Recognition of a Cyanobacterial Anti-Sigma Factor Antagonist by an Antibody Fv

The target is an anti-sigma factor antagonist from Cyanophyceae, and the sequence shown may be one domain of it. Proteins of this family bind anti-sigma factors and so help to free sigma factors for transcription.

Target sequence: MIKVIELSGILDGTQVDAFHQQIGEALETGASVILVDLEKVTFMDSSGLGALASAHKKVRAAGKRLSFCSIGEQVKILFELTSMDQVFEVFPNREAFDQTVLSGAVS

The binder is an antibody Fv, a heavy-chain variable domain paired with a light-chain one. Residues are numbered sequentially along each chain as shown, not by an antibody numbering scheme.

Starting binder: VH: EVQLVESGGGLVQPGGSLRLSCAASGFTFSNHVMSWVRQAPGKGLEWVANINPRGRSKYYLDSLKGRFTISRDNAKNSLYLQMNSLRAEDTAVYYCARLGVWEDIAFDPWGQGTLVTVSS VL: DIQMTQSPSSLSASVGDRVTITCRASQGISSALAWYQQKPGKAPKLLLYAASNLQSGVPSRFSGSGSGTDFTLTISSLQPEDFATYYCQQSFGLPWTFGQGTKVEIK

Backbone model:
Amino acid sequence: MIKVIELSGILDGTQVDAFHQQIGEALETGASVILVDLEKVTFMDSSGLGALASAHKKVRAAGKRLSFCSIGEQVKILFELTSMDQVFEVFPNREAFDQTVLSGAVS
Amino acid sequence: EVQLVESGGGLVQPGGSLRLSCAASGFTFSNHVMSWVRQAPGKGLEWVANINPRGRSKYYLDSLKGRFTISRDNAKNSLYLQMNSLRAEDTAVYYCARLGVWEDIAFDPWGQGTLVTVSS
Amino acid sequence: DIQMTQSPSSLSASVGDRVTITCRASQGISSALAWYQQKPGKAPKLLLYAASNLQSGVPSRFSGSGSGTDFTLTISSLQPEDFATYYCQQSFGLPWTFGQGTKVEIK
Repeated sequence: MIKVIELSGILDGTQVDAFHQQIGEALETGASVILVDLEKVTFMDSSGLGALASAHKKVRAAGKRLSFCSIGEQVKILFELTSMDQVFEVFPNREAFDQTVLSGAVS
Repeated sequence: EVQLVESGGGLVQPGGSLRLSCAASGFTFSNHVMSWVRQAPGKGLEWVANINPRGRSKYYLDSLKGRFTISRDNAKNSLYLQMNSLRAEDTAVYYCARLGVWEDIAFDPWGQGTLVTVSS
Repeated sequence: DIQMTQSPSSLSASVGDRVTITCRASQGISSALAWYQQKPGKAPKLLLYAASNLQSGVPSRFSGSGSGTDFTLTISSLQPEDFATYYCQQSFGLPWTFGQGTKVEIK
């Protein structure tokens, strides 16, 4: 089961609790893959980045897959500066994720 | 004991080149984003460039793109700035700085700076 | 580019005075703002990051507030070592930009 979480606007400390709750709910409802869609996120601060890293750790600890897609330039800069581009699985868009997940069901 | 020590500044004619170096000590250099920030005499601060820990991701002030190249050698704990086609407006003190992404992009610490003078 | 405008450009104060410096962004920058102190012939020193977080080793008389476009640095009781130039810096968008500086002088 795939759960998509769409975030928007400024990903900062005010969104952290809600985001963690969405991750927890996705795991409780049996999601095997969680996709975080960042298409509508225009800015992310260090609290937001920490929330994504924490979610990644939590989802991996549960034996599940966490992926991101559609990152804007500011988010890309943060991922590259922190080397999270080497840790996080990031797709250019939702369509690329869908193609890989359908193909990856074979792998 | 964290130290950043810049070198390589000096007087250069317009159109010339210089290579700045920054020697780092007291921290695990290879784990940190590094930056150059400059300050023209009597003026404010201007960000120049960043380089990620592995040296693959580089970001520049747009007006310097193509003329300046940031690089690093993690084996030597050293940061570099290659400056080509220098102009009078590039005259500044150039600071090496460690960038704290987890501090929402803040610079700490800074080196003492090295002066670059571009003059006929 | 996001312009950062500091007010005042300079001020004169006595030891023990409460000093307030403002920084205004040309657009909303969330809390993505740092403050620096610079003494003549020296490199800048980080005071505060993310608008209000005190850097380790910085005296508690320094504090910061604000979000969005209007930010304030406060020195609650000015000390002799606090006569310096102060800069704000935004990290909301590239290029990361600094204010023009505020010089705090002996009255």

The starting Fv sits over a patch that is mostly helical. Leu81 and Ile77 give the target's surface a greasy centre, with Thr82 and Leu49 close by. Around them lie polar and charged groups: Glu80, Gln86, Ser46 and Asp45. Phe43, in a loop, faces the light chain. The heavy chain makes most of the contacts, through all three of its CDRs. Structures and outcomes alike are computed by a structure prediction model, not measured, and may not reflect real binding.

Each variant below is compared with the running best, which at first is the starting binder.

1. In comparison to the running best, the binder carrying lysine in place of heavy-chain Arg54 and serine in place of heavy-chain Ala106 shows a predicted gain in affinity for the target. Arg54, in CDR-H2, hydrogen-bonds to the target's Gln86. Lys54 keeps the positive charge but has no steady contact in this model. Residue 106, in CDR-H3, has no steady contact as either alanine or serine. The contacts therefore do not explain the gain, and the two mutations cannot be separated. Both are carried forward.

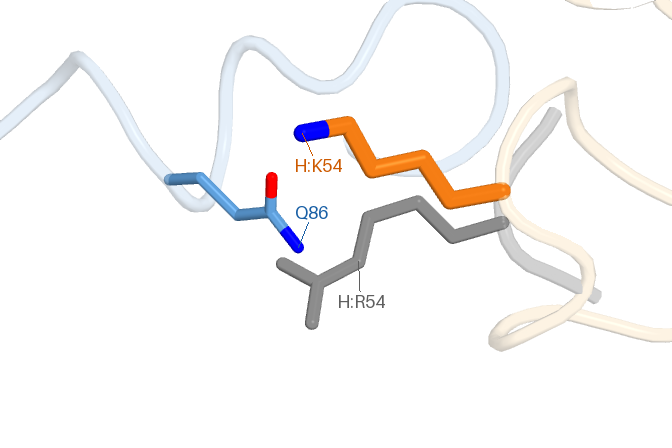
Lysine in place of heavy-chain Arg54, near the target's Gln86, with the old side chain in gray, the new one in orange and the target in blue. These views use one predicted model apiece and draw its polar contacts as dashes; a bond that most other predictions lack is treated as absent in the text.

2. Under serine in place of heavy-chain Arg56, the predicted affinity of this binder does not move appreciably. Arg56 lies in CDR-H2 and only grazes the target's Gln86, and the much smaller Ser56 does the same. Meanwhile the neighbouring heavy-chain Lys54 gains a hydrogen bond to Gln86. A long, charged side chain at position 56 seems to add little here, perhaps because its contact is so slight to begin with. The mutation is not carried forward, and Arg56 stays.

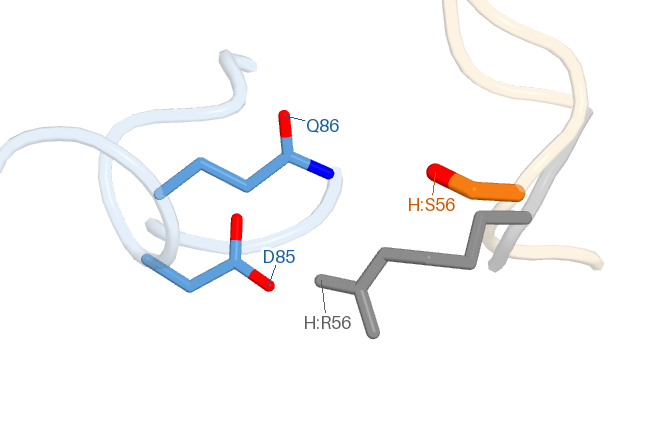
Serine in place of heavy-chain Arg56, with the target's Asp85 and Gln86.

3. Change: asparagine in place of heavy-chain Ile105, together with tyrosine in place of light-chain Trp96. Predicted effect on the binder's hold on the target: looser. Ile105, in CDR-H3, lightly touches the target's Leu78 and Leu81, while Asn105 reaches only Leu78. Trp96, in CDR-L3, has slight contact with Ile77 and Leu81, and the smaller Tyr96 keeps only the touch on Leu81. Heavy-chain Trp102 also loses its packing against Thr82. The loss fits a thinner apolar contact, but the pair does not show which mutation is responsible. Neither is kept.

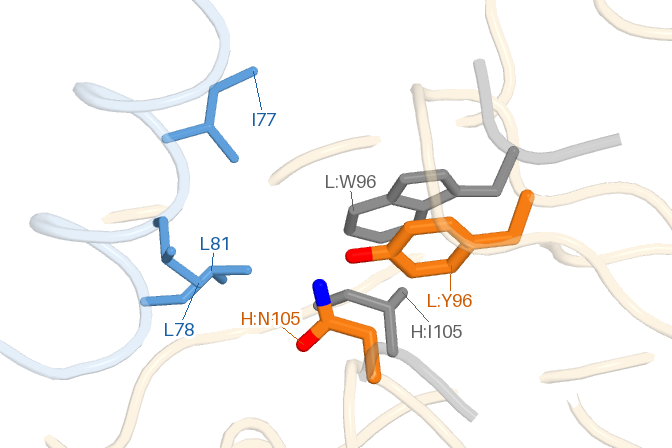
Asparagine in place of heavy-chain Ile105 and tyrosine in place of light-chain Trp96, with the target's Ile77, Leu78 and Leu81.

4. Binding of the target by this binder after proline in place of heavy-chain Val101 is predicted to deteriorate severely. Val101 sits in CDR-H3 and packs against the target's Leu81 and Thr82, a good setting for a compact apolar side chain. With Pro101 the model no longer places the binder reliably, so the new contacts cannot be read. Proline is also apolar, so loss of greasiness is an unlikely cause; its ring restricts the backbone, which may not suit this part of the loop. Val101 remains.

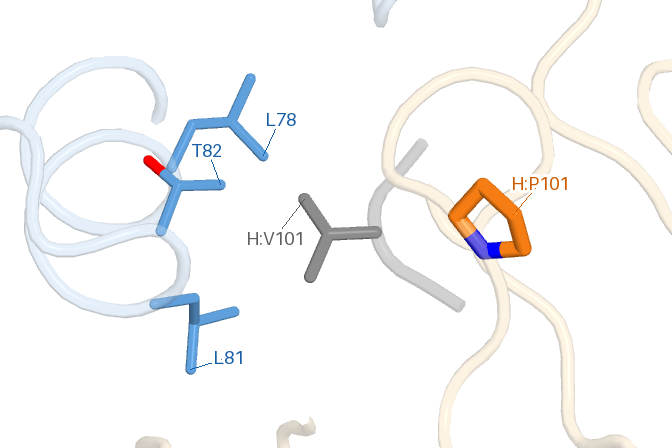
Proline in place of heavy-chain Val101, laid onto the earlier design's pose, with the target's Leu78, Leu81 and Thr82.

5. Our model suggests that threonine in place of heavy-chain Lys58 hinders recognition of the target. The residue belongs to CDR-H2, yet neither the long, charged lysine nor the short, neutral threonine makes steady contact with the target. No other contact change accounts for the predicted loss, so its cause stays open. Lys58 is retained.

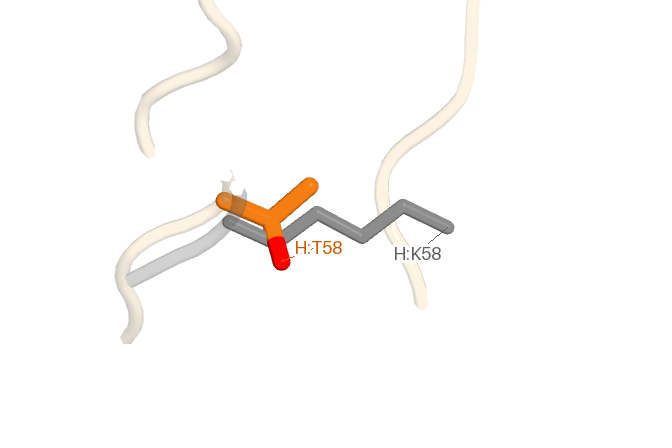
Threonine in place of heavy-chain Lys58, with no target residue close enough to be drawn.

6. In comparison to the running best, the binder carrying valine in place of heavy-chain Tyr59 shows a large predicted loss of affinity for the target. Tyr59, in CDR-H2, does two jobs: its ring packs against the target's Ile77 and Leu81, and it hydrogen-bonds to Glu80. The valine variant has no reliably modelled pose. A likely reason for the loss is that valine is smaller and has no polar group with which to replace the bond to Glu80. Tyr59 stays.

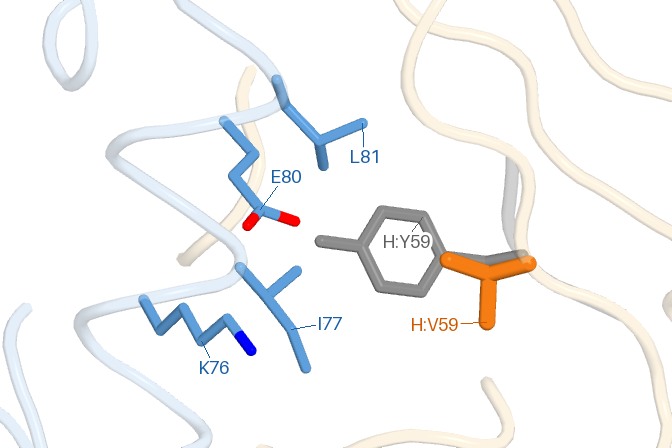
Valine in place of heavy-chain Tyr59, laid onto the earlier design's pose, with the target's Lys76, Ile77, Glu80 and Leu81.

7. Under leucine in place of heavy-chain Asn52, the predicted affinity of this binder moves sharply downward. Asn52, also in CDR-H2, uses its side chain to hydrogen-bond to the backbone of the target's Glu80, and it packs against Leu81 as well. Leucine could in principle suit the greasy Leu81, but its side chain cannot form hydrogen bonds, which probably matters more here. The model gives no dependable placement for this variant, so the loss of the bond is inferred rather than seen. Asn52 is kept.

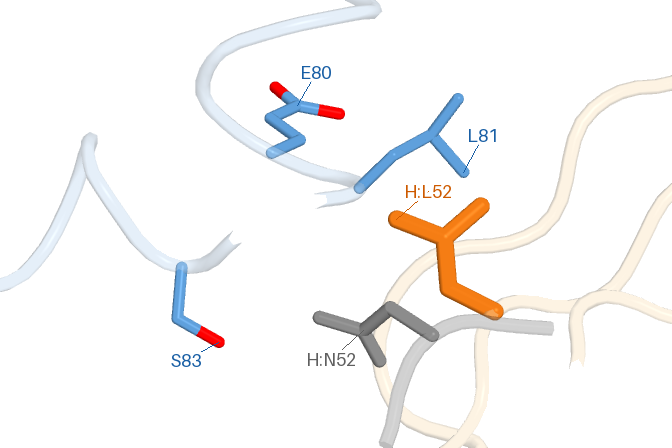
Leucine in place of heavy-chain Asn52, with the target's Glu80, Leu81 and Ser83.

8. Change: asparagine in place of heavy-chain Asp104. Predicted effect on the binder's hold on the target: much looser. Asp104, in CDR-H3, hydrogen-bonds to both the backbone and the side chain of the target's Ser46, although it lies close to the like-charged Asp45. Asn104 is similar in size and neutral, so it should ease that repulsion, yet it makes only slight contact with Ser46. The bonds to Ser46 appear to be worth more than relief from the neighbouring charge. Asp104 remains.

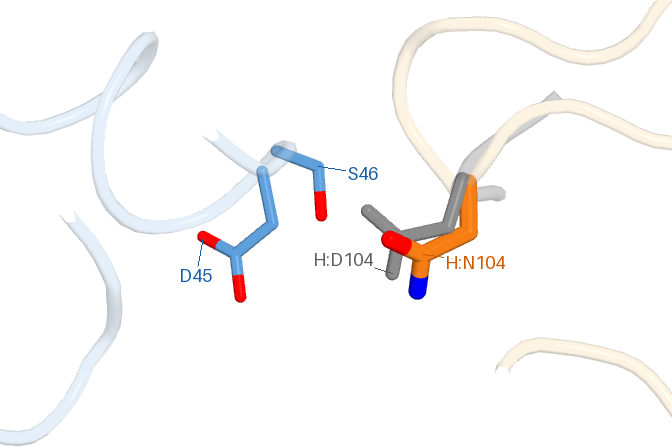
Asparagine in place of heavy-chain Asp104, with the target's Asp45 and Ser46.

9. Binding of the target by this binder after arginine in place of light-chain Ser31 is predicted to deteriorate severely. Position 31 is in CDR-L1 and has no steady contact with either side chain. Elsewhere the model even adds contacts: heavy-chain Arg56 packs against the target's Gln86, and light-chain Ala32 against Phe43. The contacts thus offer no explanation for the loss. Ser31 is retained.

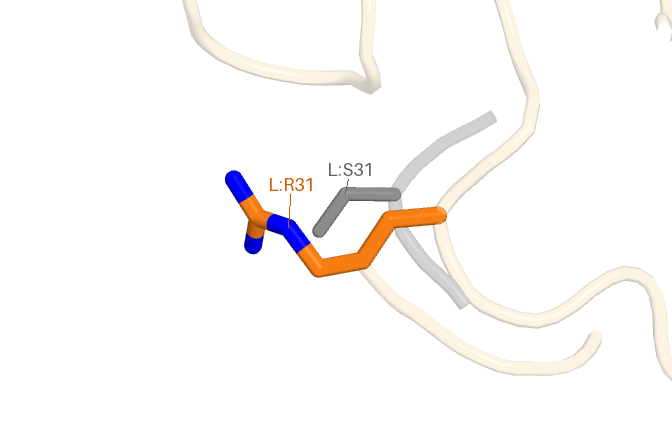
Arginine in place of light-chain Ser31, with no target residue close enough to be drawn.

10. Our model suggests that proline in place of heavy-chain Val33 enhances recognition of the target. In CDR-H1, both side chains are apolar and both pack against the target's Leu81, so the local contact survives. Around it the picture is mixed. Heavy-chain Ser57 gains a hydrogen bond to Glu80 and heavy-chain Leu99 packs against Leu81, but Asn52 loses its bond to the backbone of Glu80, and both Asn52 and Tyr59 lose their packing on Leu81. The gain may reflect a resettled interface, though the contacts do not settle the matter. Pro33 is carried forward.

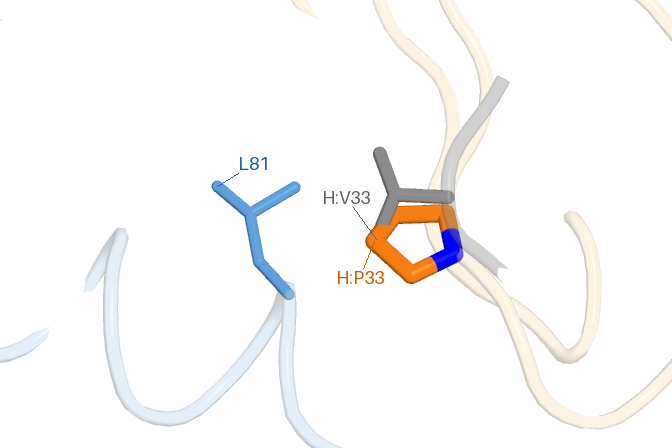
Proline in place of heavy-chain Val33, with the target's Leu81.

11. In comparison to the running best, the binder carrying threonine in place of heavy-chain Lys58 and proline in place of heavy-chain Val101 shows a large predicted loss of affinity for the target. Lys58 has no steady contact, whereas Val101 now packs against the target's Leu78, Leu81 and Thr82. The variant's pose is too uncertain to show what replaces these contacts. Pro101 alone brought a similarly large loss in an earlier background, so it is the likelier source, though this pair does not prove it. Neither mutation is kept.

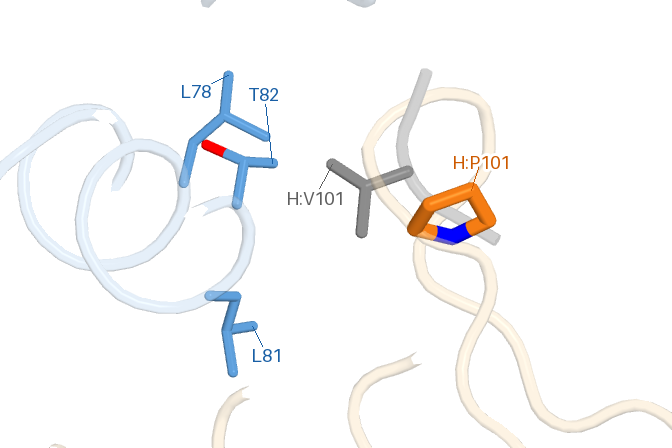
Proline in place of heavy-chain Val101, with the target's Leu78, Leu81 and Thr82.

12. Under valine in place of heavy-chain Pro33 and leucine in place of heavy-chain Trp102, the predicted affinity of this binder moves sharply downward. Val33 still packs against the target's Leu81. Trp102, in CDR-H3, packs its broad aromatic side chain against Leu49, Ala53, Thr82 and Met84, while Leu102 merely grazes Ser46. Heavy-chain Ser57 and Leu99 also lose their packing, on Glu80 and Leu81 respectively. Leucine is probably too small to cover the surface that tryptophan covers, but the mutations came together and the share of each is unproven. Pro33 and Trp102 stay.

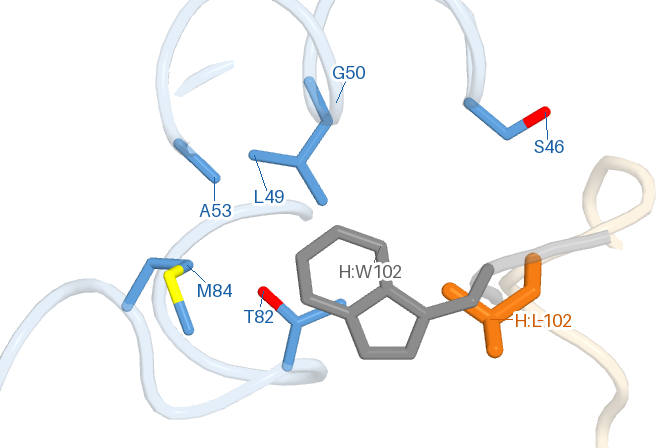
Leucine in place of heavy-chain Trp102, with the target's Ser46, Leu49, Gly50, Ala53, Thr82 and Met84.

13. Change: asparagine in place of heavy-chain Ile105. Predicted effect on the binder's hold on the target: tighter. Both side chains touch the target's Leu78 and Leu81 only lightly, so little apolar contact is given up at this spot. Heavy-chain Asn52 regains its hydrogen bond to the backbone of Glu80, and Asn52 and Tyr59 again pack against Leu81, while light-chain Trp96 loses its packing there. These regained contacts may account for the gain. Asn105 was part of a looser variant earlier, but there it came with Tyr96 and without Pro33. It is now carried forward.

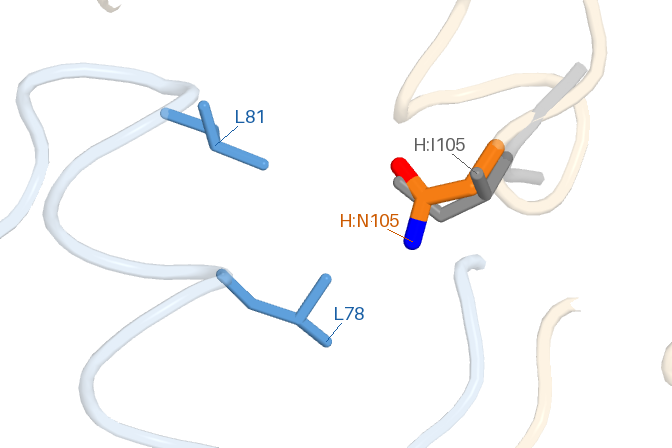
Asparagine in place of heavy-chain Ile105, with the target's Leu78 and Leu81.

14. Binding of the target by this binder after tyrosine in place of heavy-chain Leu99 and glutamine in place of heavy-chain Asp104 is predicted to deteriorate severely. Both positions are in CDR-H3. Leu99 packs against the target's Leu81, and Asp104 hydrogen-bonds to the backbone and side chain of Ser46. Neither new side chain is placed with confidence. Glutamine, like the asparagine tried before it, lacks aspartate's negative charge, which may contribute, but the effect of Tyr99 cannot be told apart. Leu99 and Asp104 remain.

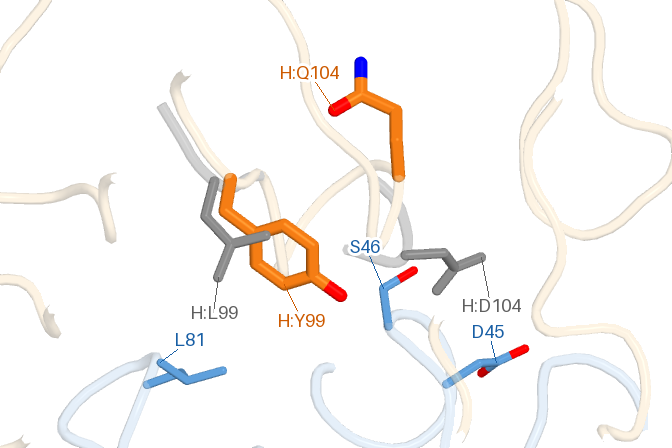
Tyrosine in place of heavy-chain Leu99 and glutamine in place of heavy-chain Asp104, with the target's Asp45, Ser46 and Leu81.

15. Our model suggests that threonine in place of heavy-chain Lys58 does not appreciably affect recognition of the target. As before, neither side chain makes steady contact. The same mutation was predicted to be harmful before Pro33 and Asn105 were present, so its effect seems to depend on the background, for reasons the contacts do not show. Lys58 is kept.

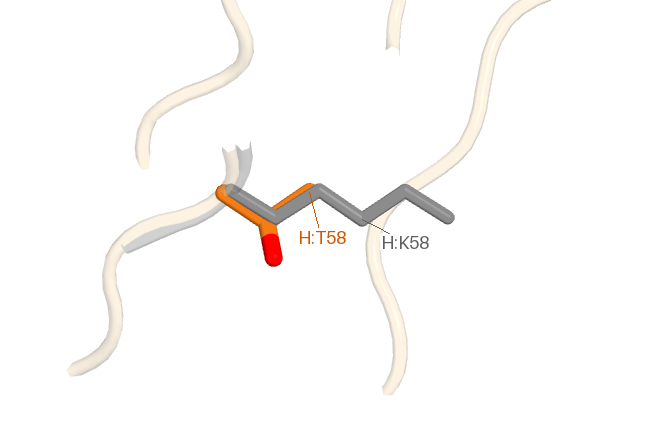
Threonine in place of heavy-chain Lys58 in the current background, with no target residue close enough to be drawn.

16. In comparison to the running best, the binder carrying arginine in place of light-chain Ser31 shows essentially no predicted change in affinity for the target. Arg31 still finds no steady partner, although light-chain Ala32 gains packing against the target's Phe43. The large loss predicted for this mutation in the earlier background does not recur, and the contacts do not say why. Ser31 stays.

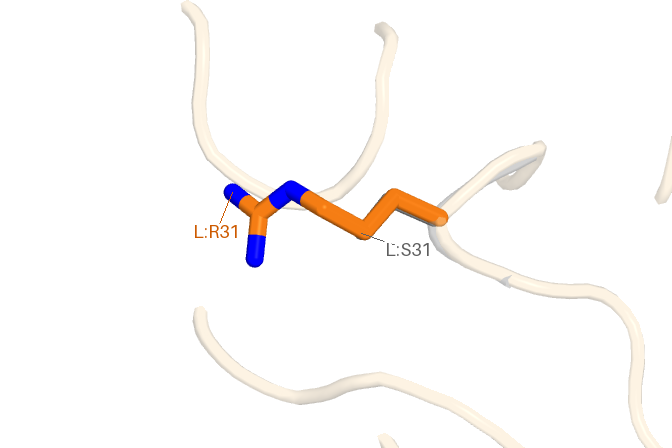
Arginine in place of light-chain Ser31 in the current background, with no target residue close enough to be drawn.

The overall best is therefore the variant reached with Asn105. It differs from the starting binder by four heavy-chain mutations, Pro33, Lys54, Asn105 and Ser106, and its predicted affinity is far better.

Final binder: VH: EVQLVESGGGLVQPGGSLRLSCAASGFTFSNHPMSWVRQAPGKGLEWVANINPKGRSKYYLDSLKGRFTISRDNAKNSLYLQMNSLRAEDTAVYYCARLGVWEDNSFDPWGQGTLVTVSS VL: DIQMTQSPSSLSASVGDRVTITCRASQGISSALAWYQQKPGKAPKLLLYAASNLQSGVPSRFSGSGSGTDFTLTISSLQPEDFATYYCQQSFGLPWTFGQGTKVEIK

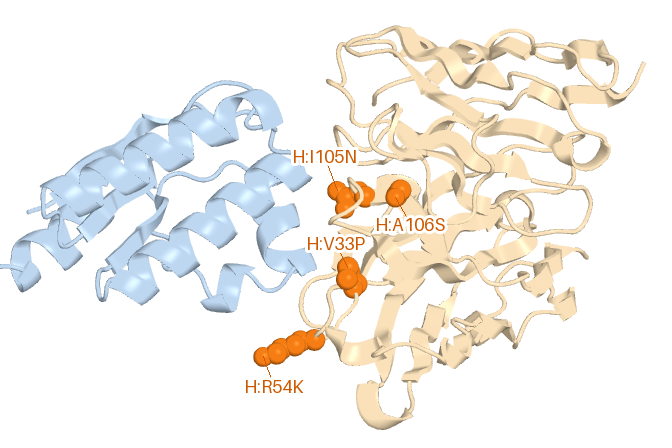
The whole final complex, with the target in pale blue, the binder in pale orange and the side chains that differ from the start as orange spheres.

What the predictions favor for this target is a heavy chain that covers the greasy helix around Leu81 and also satisfies the polar groups at its edges. In CDR-H2, they favor Tyr59, an aromatic side chain that can also hydrogen-bond to Glu80, and Asn52, a polar side chain that reaches the backbone of Glu80. Valine at the first and leucine at the second are both predicted to be very costly. In CDR-H3, position 104 favors aspartate, which bonds to Ser46 despite the nearby Asp45; neutral asparagine alone fares far worse, and glutamine does so in company. Position 101 favors valine and is best kept free of proline. Position 102 appears to want a broad aromatic side chain, though leucine was tried there only alongside another mutation.

Proline is not to be avoided everywhere: at position 33, in CDR-H1, it is favored over valine while still packing on Leu81. Asparagine at position 105 is favored once Pro33 is present. Lys54 and Ser106 are favored only as a pair. Position 56 tolerates serine, while heavy-chain position 58 and light-chain position 31 have no steady contact and give answers that shift with the background, so they are poor places to look for a dependable gain.